Mutations at the interface between a minibinder and an IclR-type helix-turn-helix protein

The binder covered a stretch of target surface where an alanine-rich helix ends, turns and continues into a strand and a loop. The target was an HTH iclR-type domain-containing protein from Alphaproteobacteria, possibly a single domain of it, and the binder was a 93-residue minibinder that faced it with its second and third helices.

Target sequence: MPIAVDEDQASAKSRIAAIRLALWTLRCMNNWRQNVGDYDSAMILIAVIAITAEKLTRQDVESELQTLDAAFPPERLTRCNISSIAAGTGLNRETTRRKVNALAAAGYLVRTADGGVEFAPGLLQAPSTLELVRTQLDGMARGANELIRDGILRLR

Starting binder sequence: SAREARLAELKKERDALMEELRKAVERLAAKLQNEEMRENLLALYQALKERAEELSTSGDIEKNELHVNGIKNQIKTTQEDEAKVEAEIRANQ

Here is the predicted structure of the unmutated complex.
Amino acid sequence: MPIAVDEDQASAKSRIAAIRLALWTLRCMNNWRQNVGDYDSAMILIAVIAITAEKLTRQDVESELQTLDAAFPPERLTRCNISSIAAGTGLNRETTRRKVNALAAAGYLVRTADGGVEFAPGLLQAPSTLELVRTQLDGMARGANELIRDGILRLR
Amino acid sequence: SAREARLAELKKERDALMEELRKAVERLAAKLQNEEMRENLLALYQALKERAEELSTSGDIEKNELHVNGIKNQIKTTQEDEAKVEAEIRANQ
Repeated sequence: MPIAVDEDQASAKSRIAAIRLALWTLRCMNNWRQNVGDYDSAMILIAVIAITAEKLTRQDVESELQTLDAAFPPERLTRCNISSIAAGTGLNRETTRRKVNALAAAGYLVRTADGGVEFAPGLLQAPSTLELVRTQLDGMARGANELIRDGILRLR
Repeated sequence: SAREARLAELKKERDALMEELRKAVERLAAKLQNEEMRENLLALYQALKERAEELSTSGDIEKNELHVNGIKNQIKTTQEDEAKVEAEIRANQ
């Protein structure tokens, strides 16, 4: 059953909507930051997920690969490099390169000589990654429930 | 304690892996003909070395384990890149 914006309620309650969206965004980004140390690094990791795996959301993925517990075959991911990360995050190239190197040194990423950037093998299977995803899903559900209670979102 | 024993084990493993990485990086750097690629490789190595220094006094087992795994991954990638560069050199001769 789809969720929809109630346009009249969203307009009438736009202040509360803005406050709830700001709080949700801040909590979301802070959860990422706590894992990686700063917001730029968090944005870089999010960008790597989006660049390498976004197309998979439009495909039928085998059920055994739909869980983070399973390692995903790297050859099916879109290639990712410093230029695409910089474009996706809005960070300049030098900041991106330096922070990507720091993330690789911390064990989050792997770099190849041709400029490729990938998630480190096993990272997405780590319990801390699974907990991060669960925390994000819980926050999204709470945020949606709050907006539904306000009447800003409605079930169709 | 079990926690102290685990940290000592990780530190010992990290030292050995960092030396292995150093050797792999030296071999690849010597074969890279593109200066920008060489500079990027050496910058990556320095970042891993600096992280090792930061973690030398850390009791955070998860961060130490993540770093050790990161070194293993970079060794593997560096060795794979060396093989690719050797093949390219042969193809261009």

All structures were computed, and each change in binding reflects how a prediction rated that variant's interface, not a measurement. Each trial was made on, and compared with, the best design so far, called the template. Residues named below belong to the binder up to position 93 and to the target from 97 onward.

Trial 1. A47I enlarged an alanine in the binder's second helix that lay against target N101. The predicted effect was strongly negative. The variant could not be placed on the target with confidence, which suggested that there was too little room here for a branched side chain.

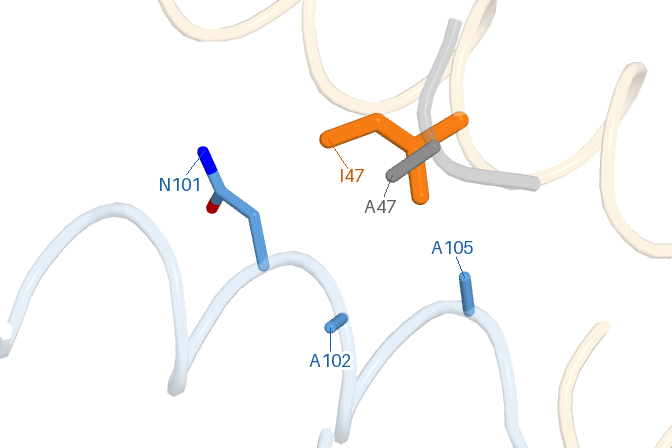
A47I near target N101, A102 and A105, with the old side chain in gray, the new one in orange and target residues in blue. These views use one predicted model apiece and draw its polar contacts as dashes; only those that persist from model to model count as bonds in the text.

Trial 2. A47S was combined with Q74E in the third helix. A47 had touched N101, while Q74 had rested on target V110 and hydrogen-bonded to the backbone of R111. The pair came out behind in the prediction. S47 only grazed N101 and A105, and E74 formed a salt bridge with R111 in place of the backbone bond. Glutamate lacks glutamine's hydrogen-bond donor, which may have mattered, although either mutation could have been responsible.

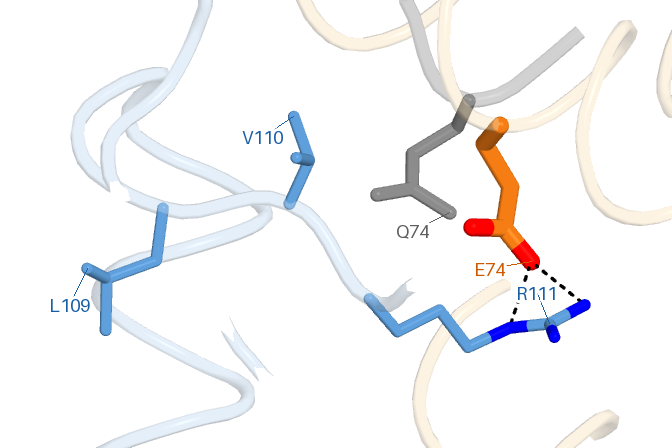
Q74E beside target L109, V110 and R111.

Trial 3. R51V shortened a second-helix residue lying on target A105, and N73D charged a third-helix residue lying on V110 and P121. Together they had a large negative predicted effect. Both kept their partners, but L44 and A47 left N101, while binder E36 reached R97 and M37 reached A113. The second helix may have shifted, or the aspartate may have been poorly suited to its nonpolar neighbors.

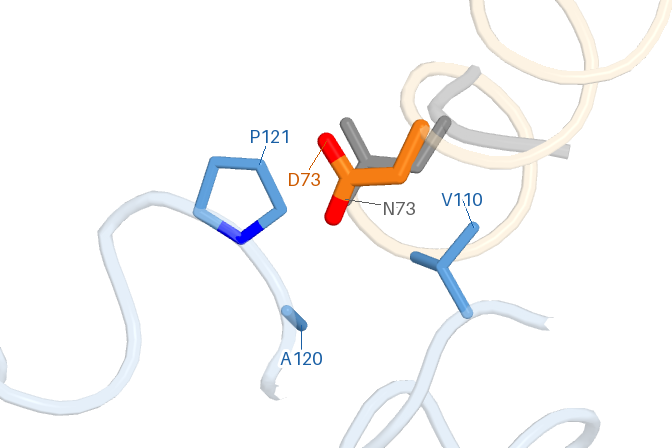
N73D with target V110, A120 and P121.

Trial 4. D81M replaced a third-helix aspartate that touched target T112 and A113 and hydrogen-bonded to the A113 backbone. The predicted effect was neutral. Methionine retained only the packing against A113, and N73 lost touch with P121. The aspartate's hydrogen bond therefore seemed dispensable, at least when a long nonpolar side chain took its place.

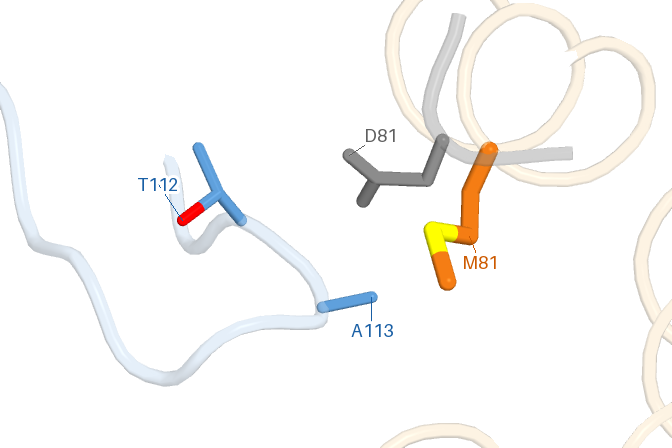
D81M next to target T112 and A113.

Trial 5. L44F altered a second-helix leucine that sat against target N101 and R111, and D81S shortened the aspartate at T112 and A113. This variant fell far behind in the prediction. No reliable binding arrangement emerged. A rigid ring might have crowded the leucine's site, but its effect could not be separated from that of the serine.

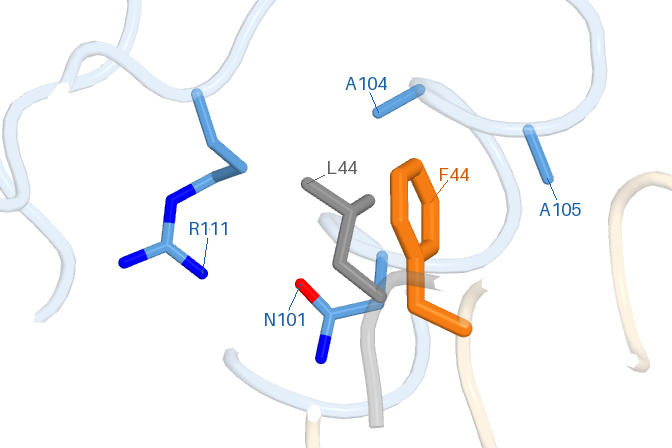
L44F among target N101, A104, A105 and R111.

Trial 6. Q74M exchanged the glutamine that met target V110 and the R111 backbone for a nonpolar residue of similar length. The predicted effect was negative. M74 made no lasting contact, N73 left P121, and T77 left V110 and T112. The glutamine probably helped to hold the third helix along the target strand.

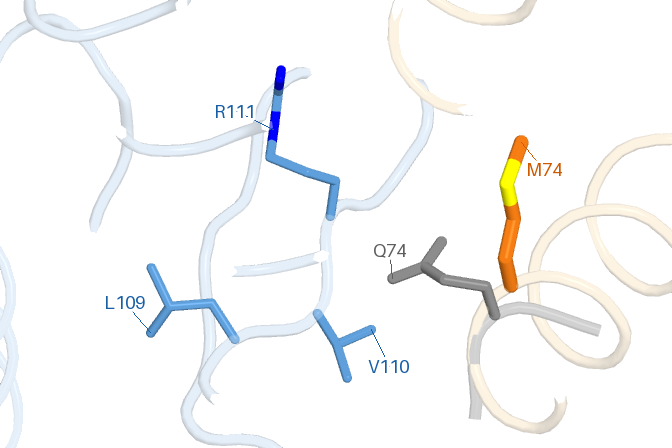
Q74M alongside target L109, V110 and R111.

Trial 7. L48I changed a second-helix leucine resting on target A105, and T77D changed a third-helix threonine resting on V110 and T112. In the prediction, the combination came out far behind. It yielded no trustworthy model of the complex. Burying a charge against V110 would be costly, though isoleucine's different branching might also have disturbed the fit.

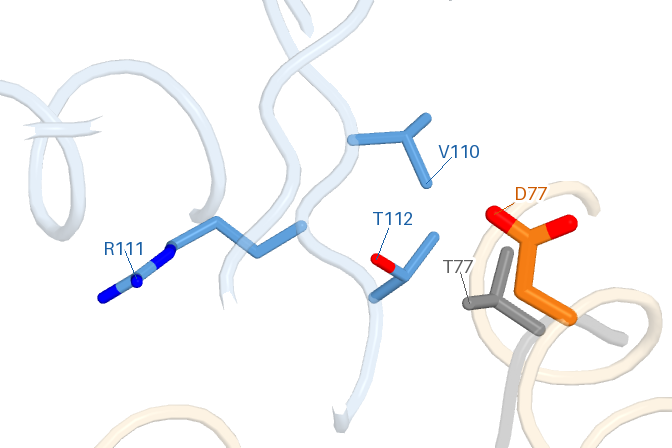
T77D facing target V110, R111 and T112.

Trial 8. L44Y, made alone, put tyrosine in place of the leucine that touched target N101 and R111. Its predicted effect was large and negative. Y44 lay instead on A104 and A105 and hydrogen-bonded to the A104 backbone. M37 reached A113, but A47 lost N101, R51 lost A105 and N73 lost V110. The ring apparently found room at its neighbors' expense, consistent with the phenylalanine variant of trial 5.

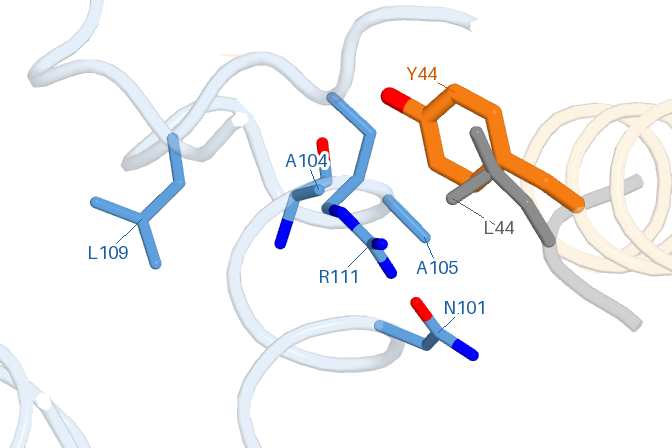
L44Y with target N101, A104, A105, L109 and R111.

Trial 9. T77V swapped a hydroxyl for a methyl group on the threonine that lay against target V110 and T112. The variant came out ahead in the prediction and became the template. Valine kept the same partners with nearly the same shape, so the gain probably came from burying a fully nonpolar side chain. This reading also fitted the aspartate variant of trial 7.

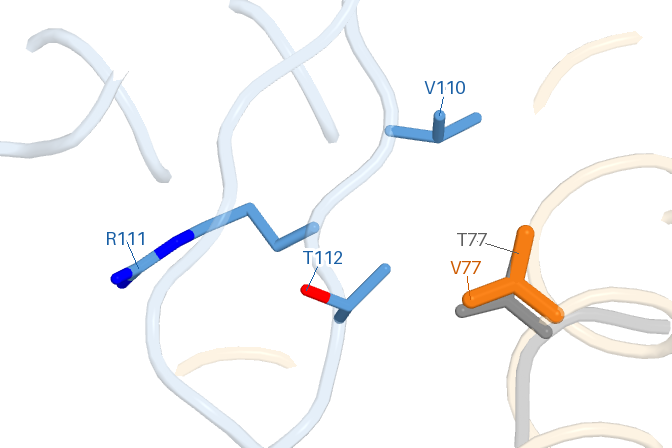
T77V against target V110, R111 and T112.

Trial 10. L66Q was paired with D81S. L66, in the third helix, had covered the target's turn at A106, G107 and Y108, and D81 had met T112 and A113. The predicted effect was strongly negative. Q66 still covered the turn and added a hydrogen bond to the A106 backbone, while S81 kept the bond to A113 but lost the packing. These modest changes did not explain so large a loss or identify the mutation behind it.

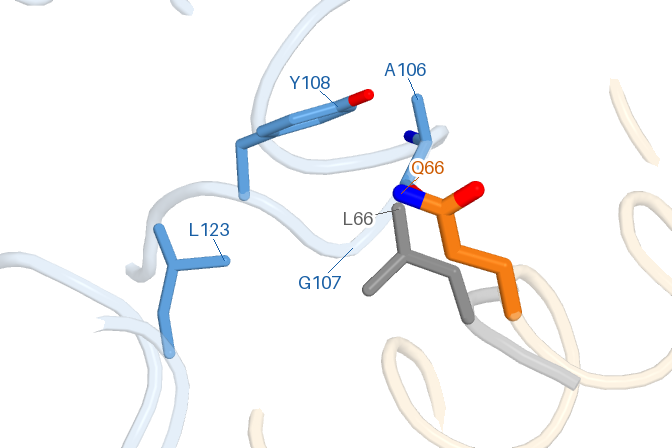
L66Q near target A106, G107, Y108 and L123.

Trial 11. Q74R introduced a longer, positive side chain where glutamine had hydrogen-bonded to the target's R111 backbone. It came out far behind in the prediction. The backbone bond survived, and R51 and E62 gained contacts with A106 and S128, but A47 left N101 and L66 left A106 and G107. Arginine's bulk, or its charge near R111, may have displaced the binder. The hydrogen bond alone was evidently not enough.

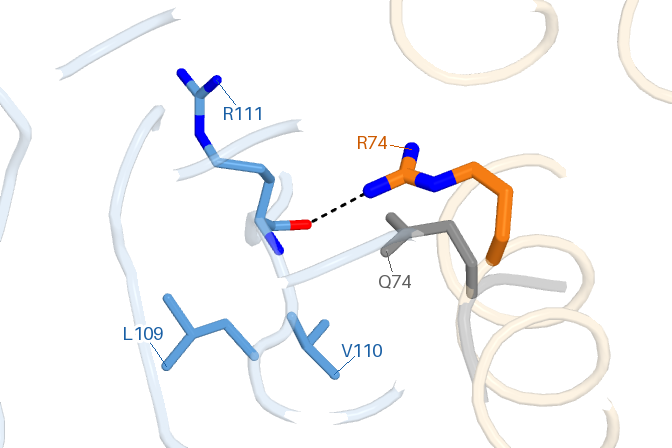
Q74R beside target L109, V110 and R111.

Trial 12. A52S added a hydroxyl to a second-helix alanine that had no persistent contact with the target. The predicted effect was positive, and the mutation was carried forward. S52 also stayed clear of the target, but binder H67 gained a hydrogen bond to the A105 backbone. A small adjustment between the binder's helices was a possible, indirect cause.

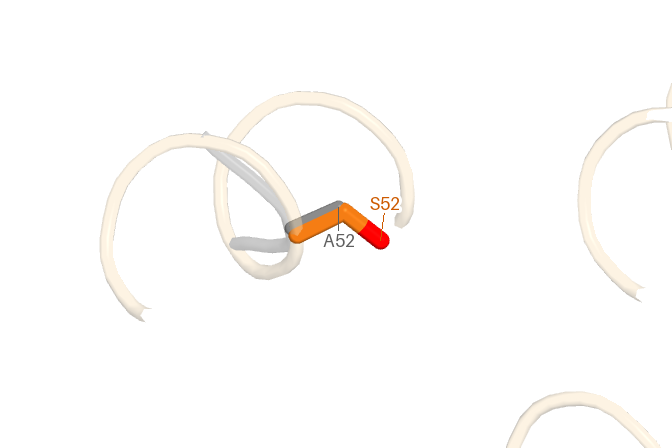
A52S, with no target residue close enough to be drawn.

Trial 13. L66N placed a small polar residue where leucine had covered target A106, G107 and Y108. The variant came out level in the prediction, and the template was kept. N66 merely brushed A106 and G107. Close packing on the turn thus appeared optional, and polarity at this position was unlikely to explain trial 10 by itself.

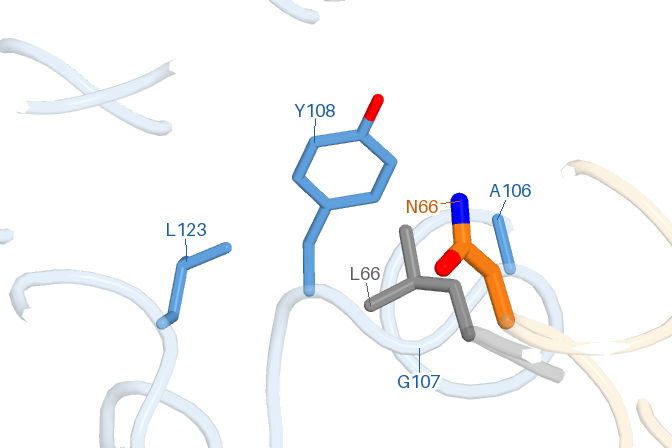
L66N with target A106, G107, Y108 and L123.

Trial 14. A43Y enlarged a second-helix alanine that just reached target N101, and L66I altered the leucine on the A106 to Y108 turn. The prediction put this pair behind the template. Y43 settled on N101, which L44 and A47 both lost. I66 touched G107, L123 and A126, and E62 engaged P127 and S128. The binder may have tilted away from its former seat, through either mutation.

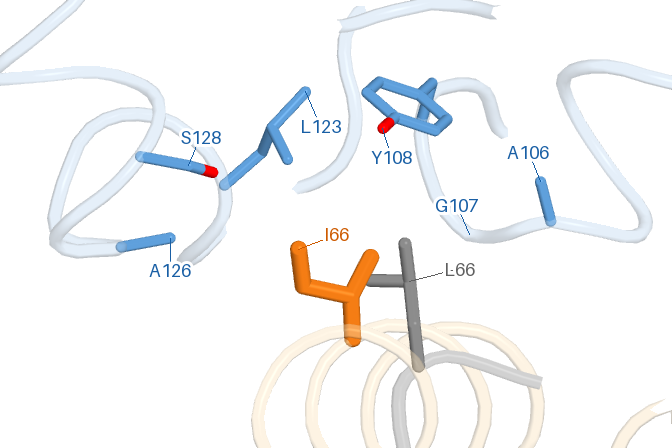
L66I among target A106, G107, Y108, L123, A126 and S128.

Trial 15. N40Q lengthened a second-helix residue in faint contact with target R97, and H67L removed the third-helix histidine bonded to the A105 backbone. A large negative effect was predicted. Q40 hydrogen-bonded to R111, L67 scarcely reached A105, and L44 and N73 lost N101 and V110, respectively. Losing the histidine's bond may have contributed, as may the glutamine's pull toward R111.

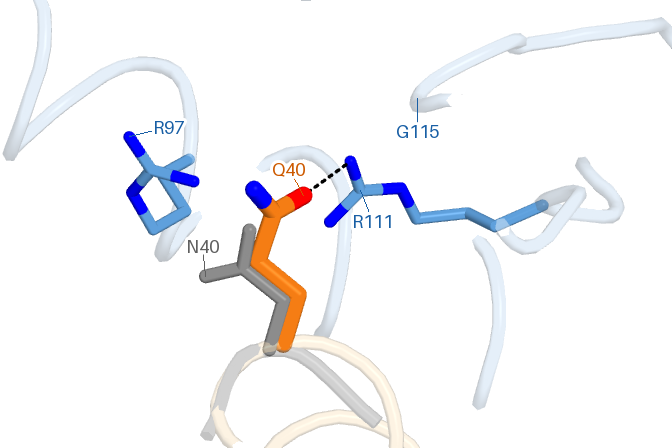
N40Q near target R97, R111 and G115.

Trial 16. A43E changed the alanine at the edge of target N101, and L48F changed the leucine on A105. The pair came out ahead in the prediction, and both mutations entered the template. E43 formed a salt bridge with R97 and F48 spread across A104 and A105, although N73 lost V110. Charge pairing and broader cover of the small alanines were both plausible gains, but neither was tested alone.

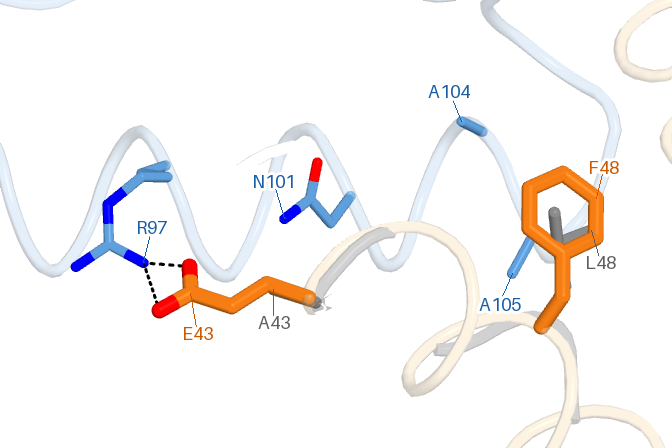
L48F and A43E with target R97, N101, A104 and A105.

Trial 17. L44M substituted a flexible, unbranched side chain for the leucine against target N101 and R111. The predicted effect was neutral, so leucine was retained. M44 touched only R111, while E43 added packing against R97. Methionine could probably adapt to a space that did not suit the aromatic rings.

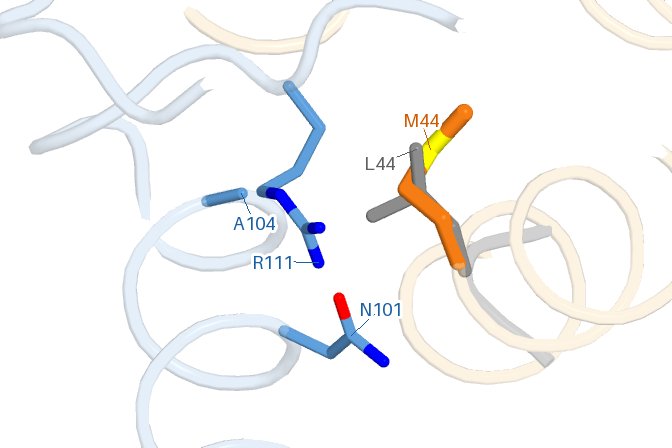
L44M beside target N101, A104 and R111.

The best design was that of trial 16, which carried A43E, L48F, A52S and T77V. It came out far ahead of the starting binder in the prediction, and its interface was modelled with confidence.

Final binder sequence: SAREARLAELKKERDALMEELRKAVERLAAKLQNEEMRENLLELYQAFKERSEELSTSGDIEKNELHVNGIKNQIKVTQEDEAKVEAEIRANQ

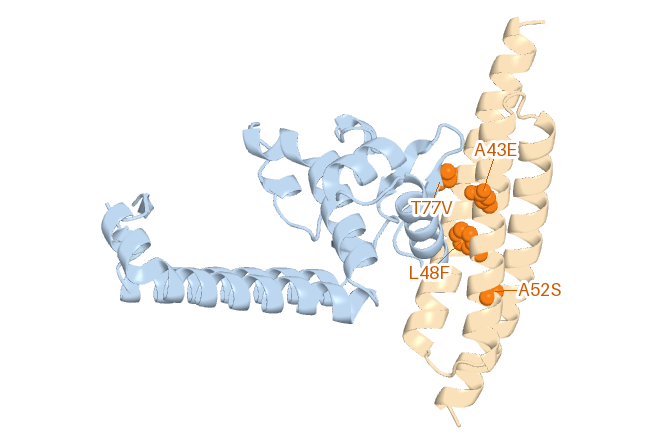
The final complex, with the target in pale blue, the binder in pale orange and the side chains that differ from the start as orange spheres.

Against the target helix, the predictions favored a small alanine at binder position 47 and a leucine or methionine at 44, near N101 and R111. They also favored glutamate at 43, opposite R97, together with phenylalanine at 48, over A104 and A105. Along the target strand, they favored glutamine at 74 for the R111 backbone and valine at 77 for V110 and T112. Serine at 52 appeared to help indirectly, possibly through the bond from H67 to the A105 backbone. Positions 66 and 81 were more tolerant, accepting asparagine and methionine, respectively.

The predictions argued against isoleucine at 47, tyrosine at 44, and methionine or arginine at 74. Acidic residues at 73, 74 or 77, phenylalanine at 44 and serine at 81 were also suspect, though they were tried only in pairs. New hydrogen bonds and salt bridges often appeared in variants that fell behind, so the predictions favored additions that left the binder seated on both the helix around N101 and the strand around R111.